# Redesigning a nanobody against a Bacteroidota ATPase

The surface this nanobody covers has three parts: an exposed β-strand, a helix beside it, and a loop rich in acidic residues. It belongs to an ATPase from Bacteroidota, and the sequence used here may be a single domain of that protein. Every structure and outcome below is computed, with no experiment behind it.

The target sequence: MIRSTPLALYNFLTTATGLSQWFAEDVDNEENTFYFTWGKQTDIAEMISTEDDDFIRYRWDYQDEDEYFEFRIEKGDITDDTVLFITDIVDEGDVESQKQLWDAQIKSLSKRIGAA

The starting nanobody: QVQLVESGGGSVQAGGSLRLSCAASGSTSSIVEMGWYRQAPGKQRELVAAIHSSGSIKYADFVKGRFTISRDNAKNTVYLQMNSLKPEDTAVYYCKAHALLLGEVIFLIIYWGQGTQVTVSS

Here is the predicted structure of the unmutated complex.
């Protein structure tokens, strides 16, 4: 559960400035091409956005066209809480390492949003 | 874990038919999609057909009604009936499954079969 507006969360998920606060150490972009840097390594992903704010997908440059990671933003029907769903498509051998990475990134996102 | 075992490949003459089978075992209740991909020599692996647990089916454009994907829920088995085979259908055919792992992050875990050779002679 995230205490933020959908628009504020959307900006953390879709902009180089927003992503650099939690997802990677440094982020830059040219239109829909995003460059994520950790230490000396830079990884490249394409943002595959839809027409609305419901979900955002990114695809690493090494992935097949049916692979991606996805953020989906929903609002609670009864409460005004914003809910973030994360879906990641991974090979079976990578599951545990990806869980650990996401755990750290989600903790960082929660702290950044809570501090705001 | 999920294991996929393919069968049914072989050699046929153009115009012939083959039926491929992919049996899933292990944590099969977590499977949300199964399908068939193929890779011809010198080409990238490409989708042939997929069936989602909802019943939705996708076919690649080149199938043109010649192939039919189906599922036997009782056996956790997916079939690819291939009719009117052409030499350009010659490839290794792979079974692929997406399995759901629920948690704070939702993972779709990819499993592949070993592949089965299909050879179509002119």
């Amino acid at each position: 559960m995230i205490r933020s507006t959908p628009l504020a969360l959307y900006n953390f998920l879709t902009t180089a400035t927003g992503l650099s606060q939690w997802f990677a150490e440094d982020v830059d972009n040219e239109e829909n091409t995003f460059y994520f840097t950790w230490g000396k390594q830079t990884d490249i992903a394409e943002m595959i956005s839809t027409e609305d704010d419901d979900f955002i997908r990114y695809r690493w440059d090494y992935q097949d066209e049916d692979e991606y990671f996805e953020f989906r933003i929903e609002k609670g029907d009864i409460t005004d809480d914003t809910v973030l769903f994360i879906t990641d498509i991974v090979d079976e051998g990578d599951v545990e390492s990806q869980k650990q990475l996401w755990d750290a990134q989600i903790k960082s996102l929660s702290k950044r949003i809570g501090a705001a | 874990q999920v294991q996929l075992v393919e069968s049914g490949g072989g050699s046929v003459q153009a115009g012939g038919s083959l039926r491929l089978s992919c049996a899933a075992s292990g944590s099969t209740s977590s499977i949300v999609e199964m399908g068939w991909y193929r890779q011809a020599p010198g080409k990238q692996r490409e989708l042939v057909a997929a069936i989602h647990s909802s019943g939705s089916i996708k076919y690649a454009d080149f199938v043109k009604g010649r192939f039919t994907i189906s599922r036997d829920n009782a056996k956790n088995t997916v079939y690819l009936q291939m009719n009117s085979l052409k030499p350009e259908d010659t490839a290794v055919y792979y079974c692929k499954a997406h399995a759901l792992l629920l948690g704070e992050v939702i993972f779709l875990i990819i499993y592949w079969g070993q592949g089965t050779q299909v050879t179509v002679s002119s």

Numbering runs sequentially along each chain and follows no antibody scheme. In the starting model, binder CDR3 residues I106, L108 and I110 form backbone hydrogen bonds with the target strand at I86, D88 and V90. The binder's F107 lies between that strand and the helix, while its Y37 and K96 meet D66 in the acidic loop.

Each round makes substitutions in the binder and compares the result with the baseline, the best design up to that point.

## Round 1: L101F

Does L101F reduce affinity for the target? Yes, predicted affinity falls.

In CDR3, L101 only grazes the target helix at V95 and K99. With phenylalanine there, the complex cannot be modelled reliably, so no new contacts are available to explain the loss. The starting design remains the baseline.

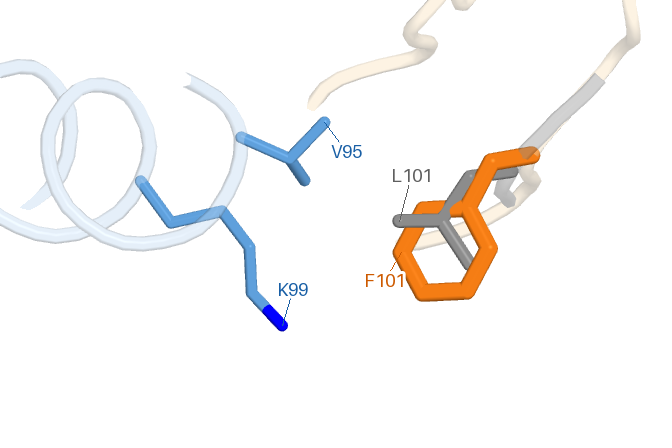
L101F near target V95 and K99, with the old side chain gray, the new one orange and target residues blue. The close-ups each come from a single predicted structure, whose polar contacts are dashed; the discussion ignores those that don't recur across predictions.

## Round 2: H98F

Does H98F improve, impair or maintain binding? It is predicted to improve it greatly.

CDR3's H98 hardly reaches target D66. Phenylalanine settles against D66, E67 and I89, and binder Y37 gains contact with target D64. The larger, nonpolar ring probably fills space between the acidic loop and the strand. H98F joins the baseline.

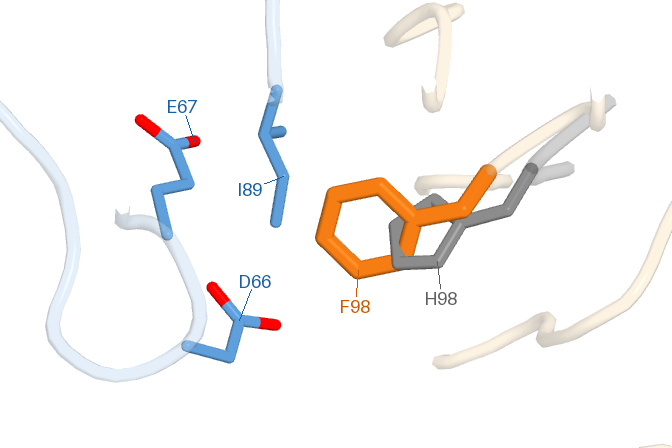
H98F with target D66, E67 and I89.

## Round 3: E33R and L100V

Do E33R and L100V leave the target more firmly bound? Yes, more firmly, according to the prediction.

In CDR1, E33 holds a negative charge near target D66. Arginine removes that repulsion, though it only brushes D66, and binder F98 loses contact with target E67. CDR3 position 100 has no lasting contact before or after. Charge relief is a plausible cause, but the pair is not tested separately. Both carry forward.

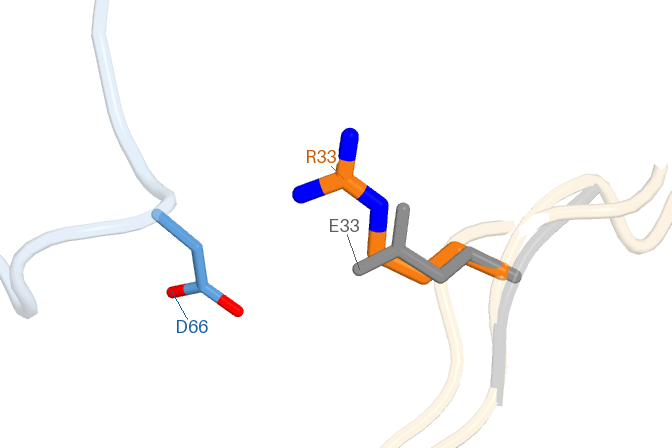
E33R beside target D66.

## Round 4: R33Y and L101E

With R33Y and L101E, does the binder become less sticky? No, it is predicted to become stickier.

Tyrosine rests against target D66 and hydrogen-bonds to it, where arginine made only glancing contact. Glutamate turns L101's faint touch on the helix into a salt bridge with target K99. Binder Q1 also gains a hydrogen bond to target E92. Either substitution could be responsible, and both enter the baseline.

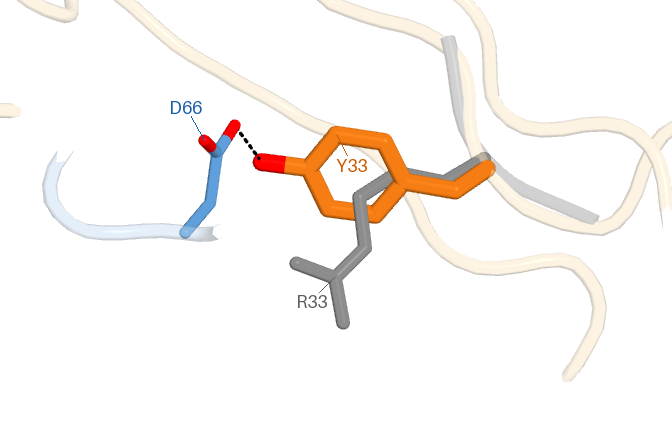
R33Y beside target D66.

## Round 5: I109W

Would I109W beat the baseline? Probably not; it is predicted to fall far short.

CDR3's I109 sits against E92 and V95 in the target helix. Tryptophan touches V90 and V95 but gives up E92, and binder Q1 loses its bond to E92 too. The large ring may not fit this corner, and I109 stays.

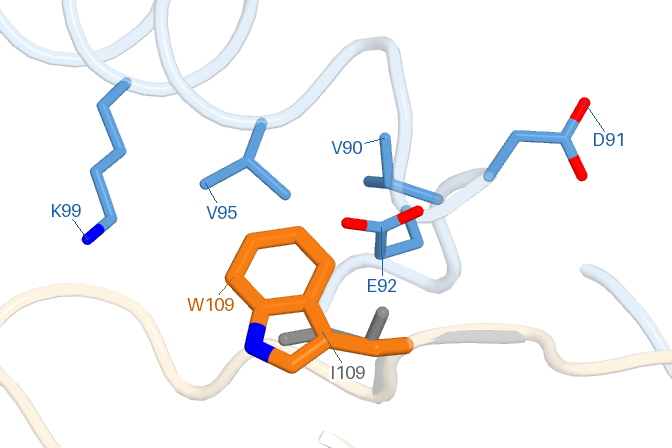
I109W among target V90, D91, E92, V95 and K99.

## Round 6: F107K and L108Y

Do F107K and L108Y lower affinity? Yes, predicted affinity drops sharply.

F107 nestles among target D88, V90, Q98, K99 and W102, while L108 covers T87 and I89 and pairs with the strand backbone. The variant has no trustworthy modelled position. Putting a charge in the ring's partly greasy seat could be costly, though tyrosine may contribute. Neither is kept.

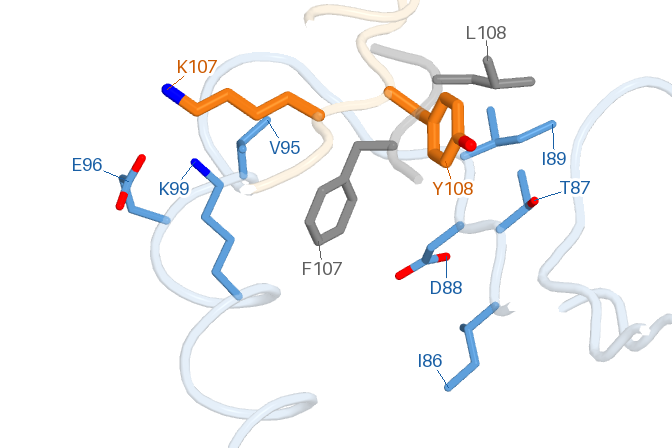
F107K and L108Y laid onto the earlier design's pose, with target I86 to I89, V95, E96 and K99.

## Round 7: V105Y and Y111L

What do V105Y and Y111L do to binding? They likely impair it, by the prediction.

Both lie in CDR3. Tyrosine keeps V105's contacts with target I86 and W102, reaches K99 and hydrogen-bonds to D103. Target K99 switches its salt bridge from binder E101 to E104. Meanwhile, leucine loses Y111's contact with target E92, and binder Q1 lets go of it too. The additions apparently fail to cover the losses, and the baseline stands.

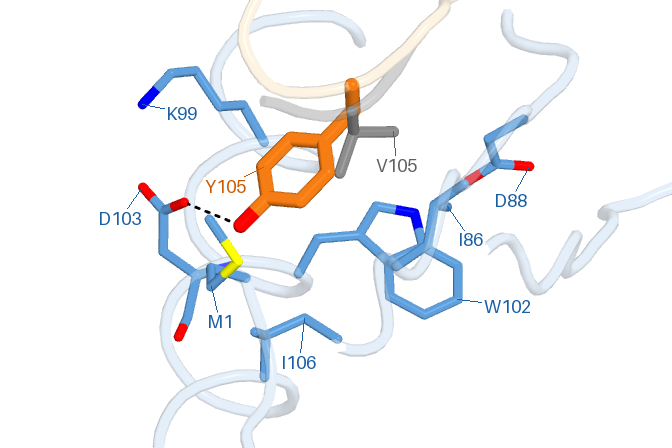
V105Y with target residues including I86, K99, W102 and D103.

## Round 8: K96F and L108I

Is the target held more firmly with K96F and L108I? No, the predicted hold is much weaker.

Binder K96 forms salt bridges with target D64, D66 and E67. Phenylalanine makes no stable contact, and binder Y33 loses D66 as well, although binder K58 picks it up. Isoleucine preserves L108's strand contacts, so the missing charge is the likelier cause. Both are dropped.

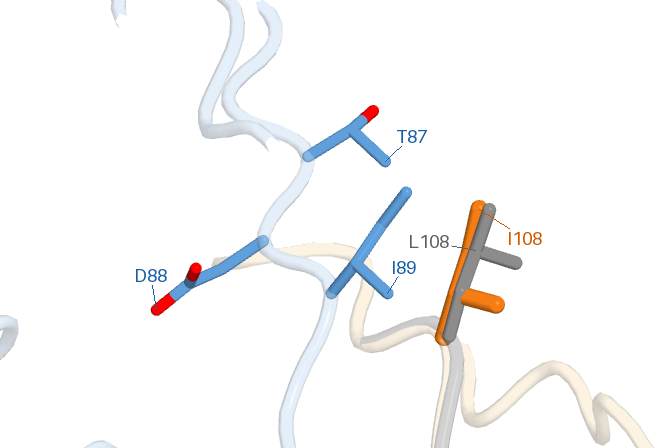
L108I against target T87, D88 and I89.

## Round 9: E101L and I109V

Do E101L and I109V make the binder less sticky? No, it is predicted to be about equally sticky.

Leucine gives up the salt bridge to target K99 and just skims V95. Valine keeps I109's contacts with target E92 and V95. Unless the effects cancel, the bridge seems dispensable and a smaller side chain suffices at 109. The baseline is unchanged.

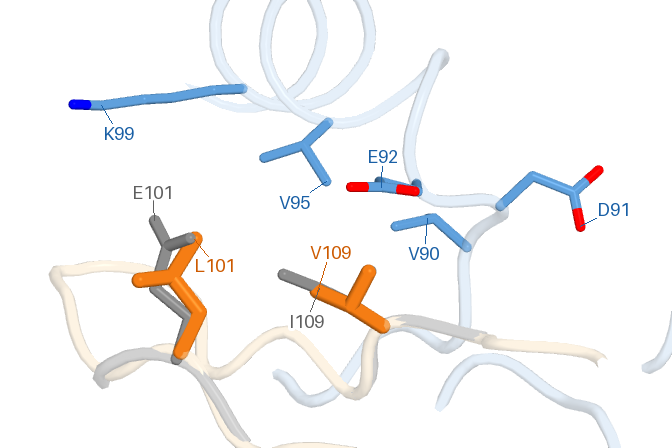
E101L and I109V with target V90, D91, E92, V95 and K99.

## Round 10: V105Y and I110T

Would V105Y with I110T outdo the baseline? Probably not; predicted binding is far weaker.

Y105 repeats its round 7 contacts, and target K99 again changes partners. Threonine keeps the backbone bond to target V90 but loses I110's side-chain contacts with E67, I89, V90 and D91. That lost nonpolar cover is a likely cost, though V105Y may share the blame. Neither carries forward.

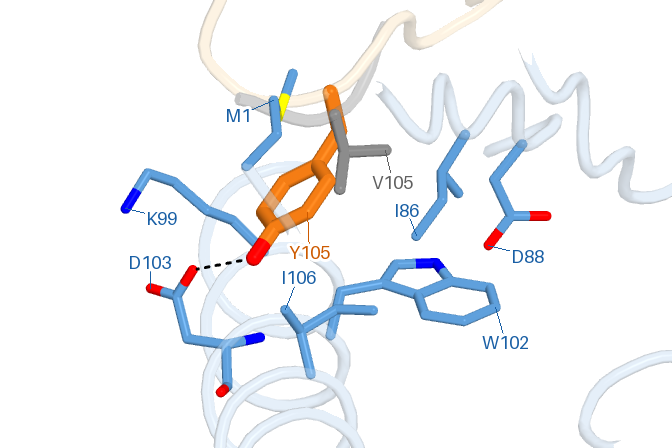
V105Y with target M1, I86, D88, K99, W102, D103 and I106.

## Round 11: Y33R and I106L

Do Y33R and I106L reduce affinity? Yes, computed affinity decreases.

Arginine replaces tyrosine's hydrogen bond to target D66 with a salt bridge. Leucine retains binder I106's backbone bonds and its contact with target T87. Elsewhere, binder Q1 and K58 lose their links to target E92 and E65. The contacts do not single out a cause, and both substitutions are discarded.

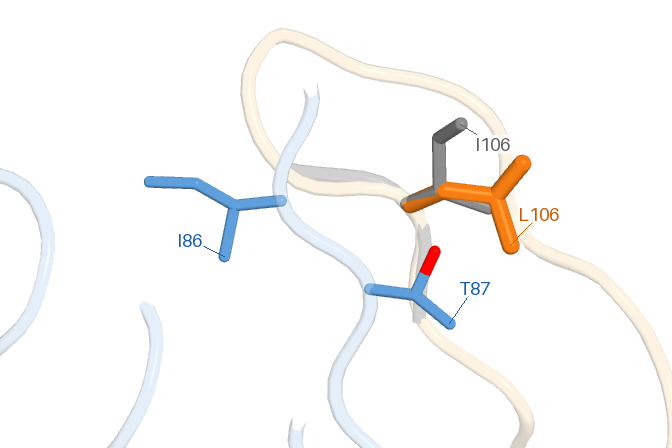
I106L next to target I86 and T87.

## Round 12: I110L

Does I110L help, hurt or maintain binding? It is predicted to hurt.

Leucine keeps the backbone bond to target V90, yet loses isoleucine's fit against E67, I89, V90 and D91. Binder Q1's hydrogen bond also disappears. These side chains are the same size, so shape appears to matter here. I110 stays.

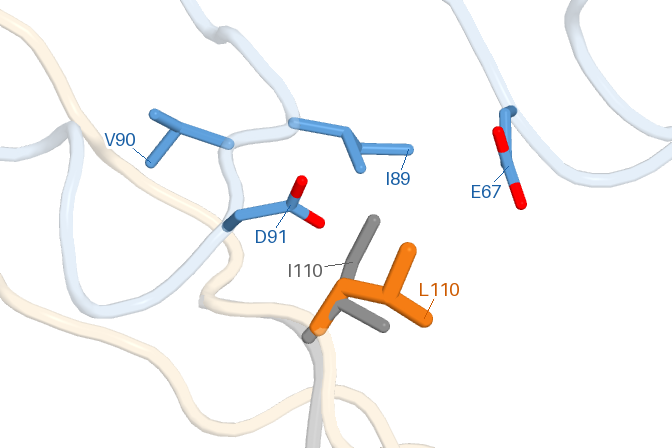
I110L with target E67, I89, V90 and D91.

## Round 13: G103H

Does G103H tighten the grip on the target? No, the modelled grip is about the same.

Binder G103, in CDR3, has no regular partner. Histidine leans on target K99 and hydrogen-bonds to target D103, but binder E101 ends up near the like-charged target E96. Gains and costs may balance, and the baseline keeps glycine.

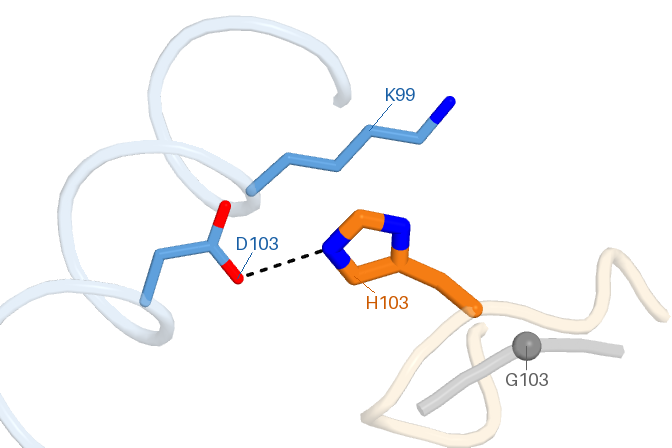
Binder G103H beside target K99 and D103.

## Round 14: E101Y and I110A

Is the binder less sticky with E101Y and I110A? Yes, much less, in the prediction.

Tyrosine trades the salt bridge to target K99 for contact with V95. Alanine leaves position 110 with only its backbone bond to target V90. Given rounds 9 and 12, alanine is the stronger suspect. Neither is retained.

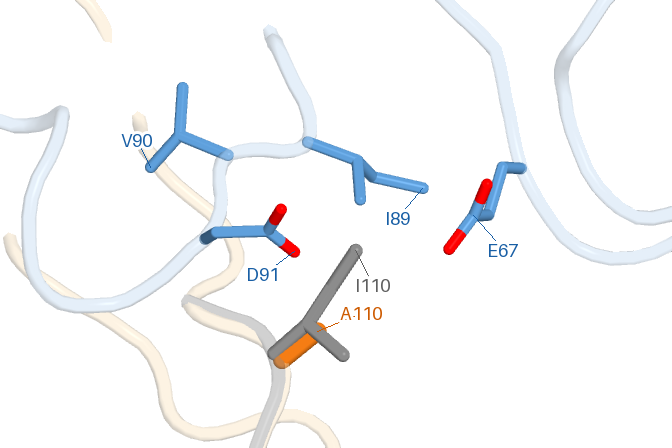
I110A with target E67, I89, V90 and D91.

## Round 15: K96N

Would K96N bind better than the baseline? Probably not; it is predicted to be far worse.

Asparagine is shorter than lysine and neutral, so it cannot form salt bridges with target D64, D66 and E67. No dependable binding arrangement emerges. This lone substitution suggests that K96 anchors the acidic loop, and lysine stays.

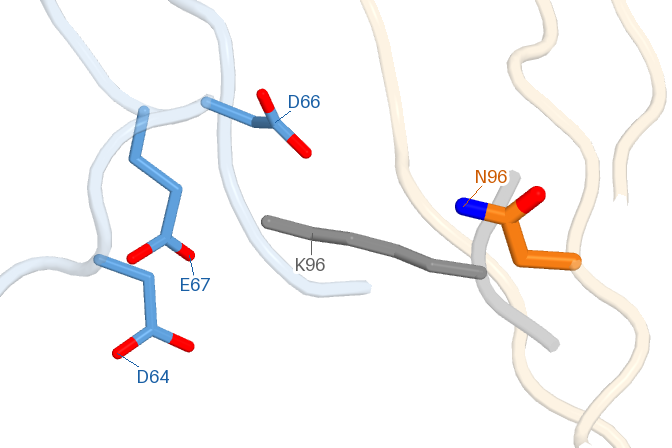
K96N facing target D64, D66 and E67.

## Round 16: E101W

Does E101W cost affinity? No, predicted affinity holds roughly steady.

Tryptophan lies against target K99 in place of the salt bridge. Position 101 seems to accept varied chemistry in this baseline, so bulk alone is a poor explanation for round 1. E101 is kept.

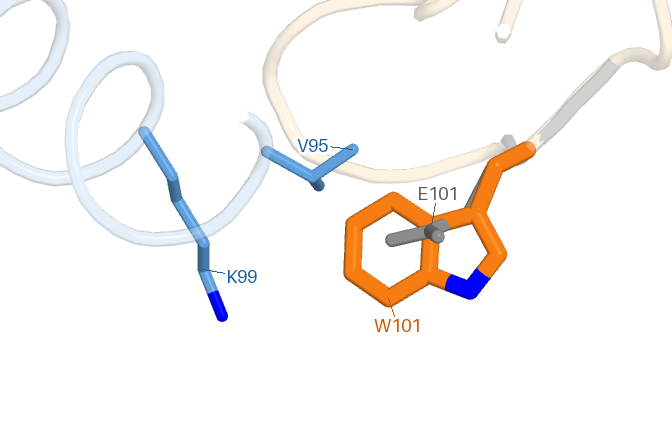
E101W near target V95 and K99.

## Round 17: G103V

How does G103V affect binding? It is predicted to impair it severely.

Valine barely reaches target K99, where glycine had no consistent contact, and this does not explain the drop. Since histidine is tolerated, valine's branching close to the backbone may strain the CDR3 loop. Glycine remains.

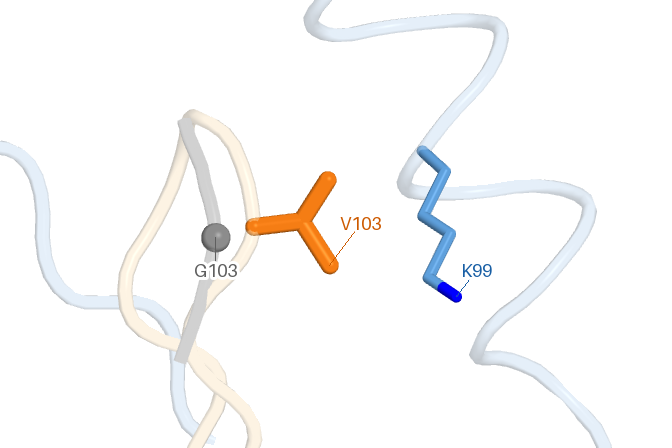
G103V near target K99.

## Round 18: K96R and I110V

Do K96R and I110V hold the target more firmly? No, far less firmly, as modelled.

Arginine preserves lysine's salt bridges. Valine keeps target V90 but no longer reaches E67, I89 or D91, and binder Q1 and Y37 lose contacts with target E92 and D66. Shortening I110 is a plausible cause, though arginine may also disturb its neighbours. The baseline stands.

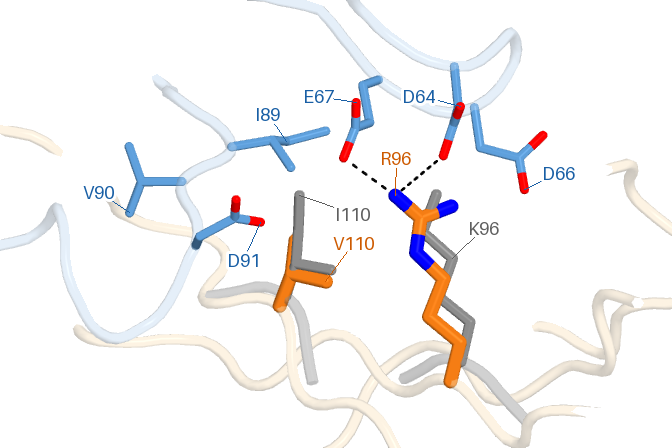
K96R and I110V with target D64, D66, E67, I89, V90 and D91.

## What this target wants

The best design comes from round 4. It carries E33Y, H98F, L100V and L101E, has a confidently modelled interface, and is predicted to bind far better than the start.

Its sequence: QVQLVESGGGSVQAGGSLRLSCAASGSTSSIVYMGWYRQAPGKQRELVAAIHSSGSIKYADFVKGRFTISRDNAKNTVYLQMNSLKPEDTAVYYCKAFAVELGEVIFLIIYWGQGTQVTVSS

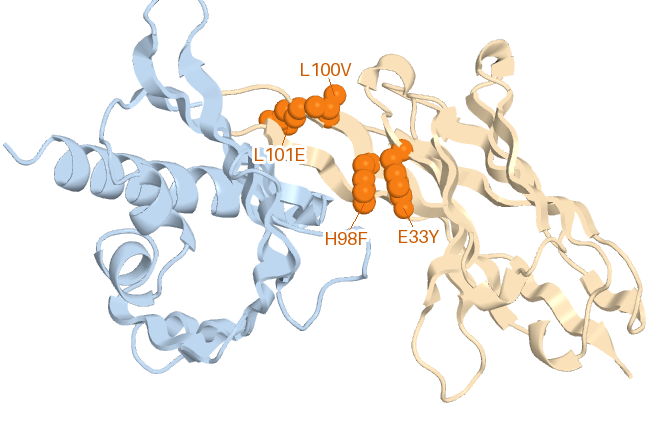
The final complex, with the target pale blue, the binder pale orange and side chains that differ from the start as orange spheres.

At the target's acidic loop, the predictions favor lysine at binder position 96 and phenylalanine at 98, the clearest single gain. They also lean toward tyrosine at 33, although it is only tested alongside other changes.

Along the target strand, they favor backbone pairing through binder positions 106, 108 and 110, with nonpolar side chains. The best designs keep F107 against the helix and a compact side chain at 109. Isoleucine is preferred at 110, where every variant with a replacement fares worse.

Binder position 101 is more forgiving, and 103 accepts glycine or histidine. The predictions argue against neutralizing 96, trimming or reshaping 110, and placing tryptophan at 109 or valine at 103. Extra contacts toward the helix, as with Y105 or H103, bring no predicted gain in the variants tried.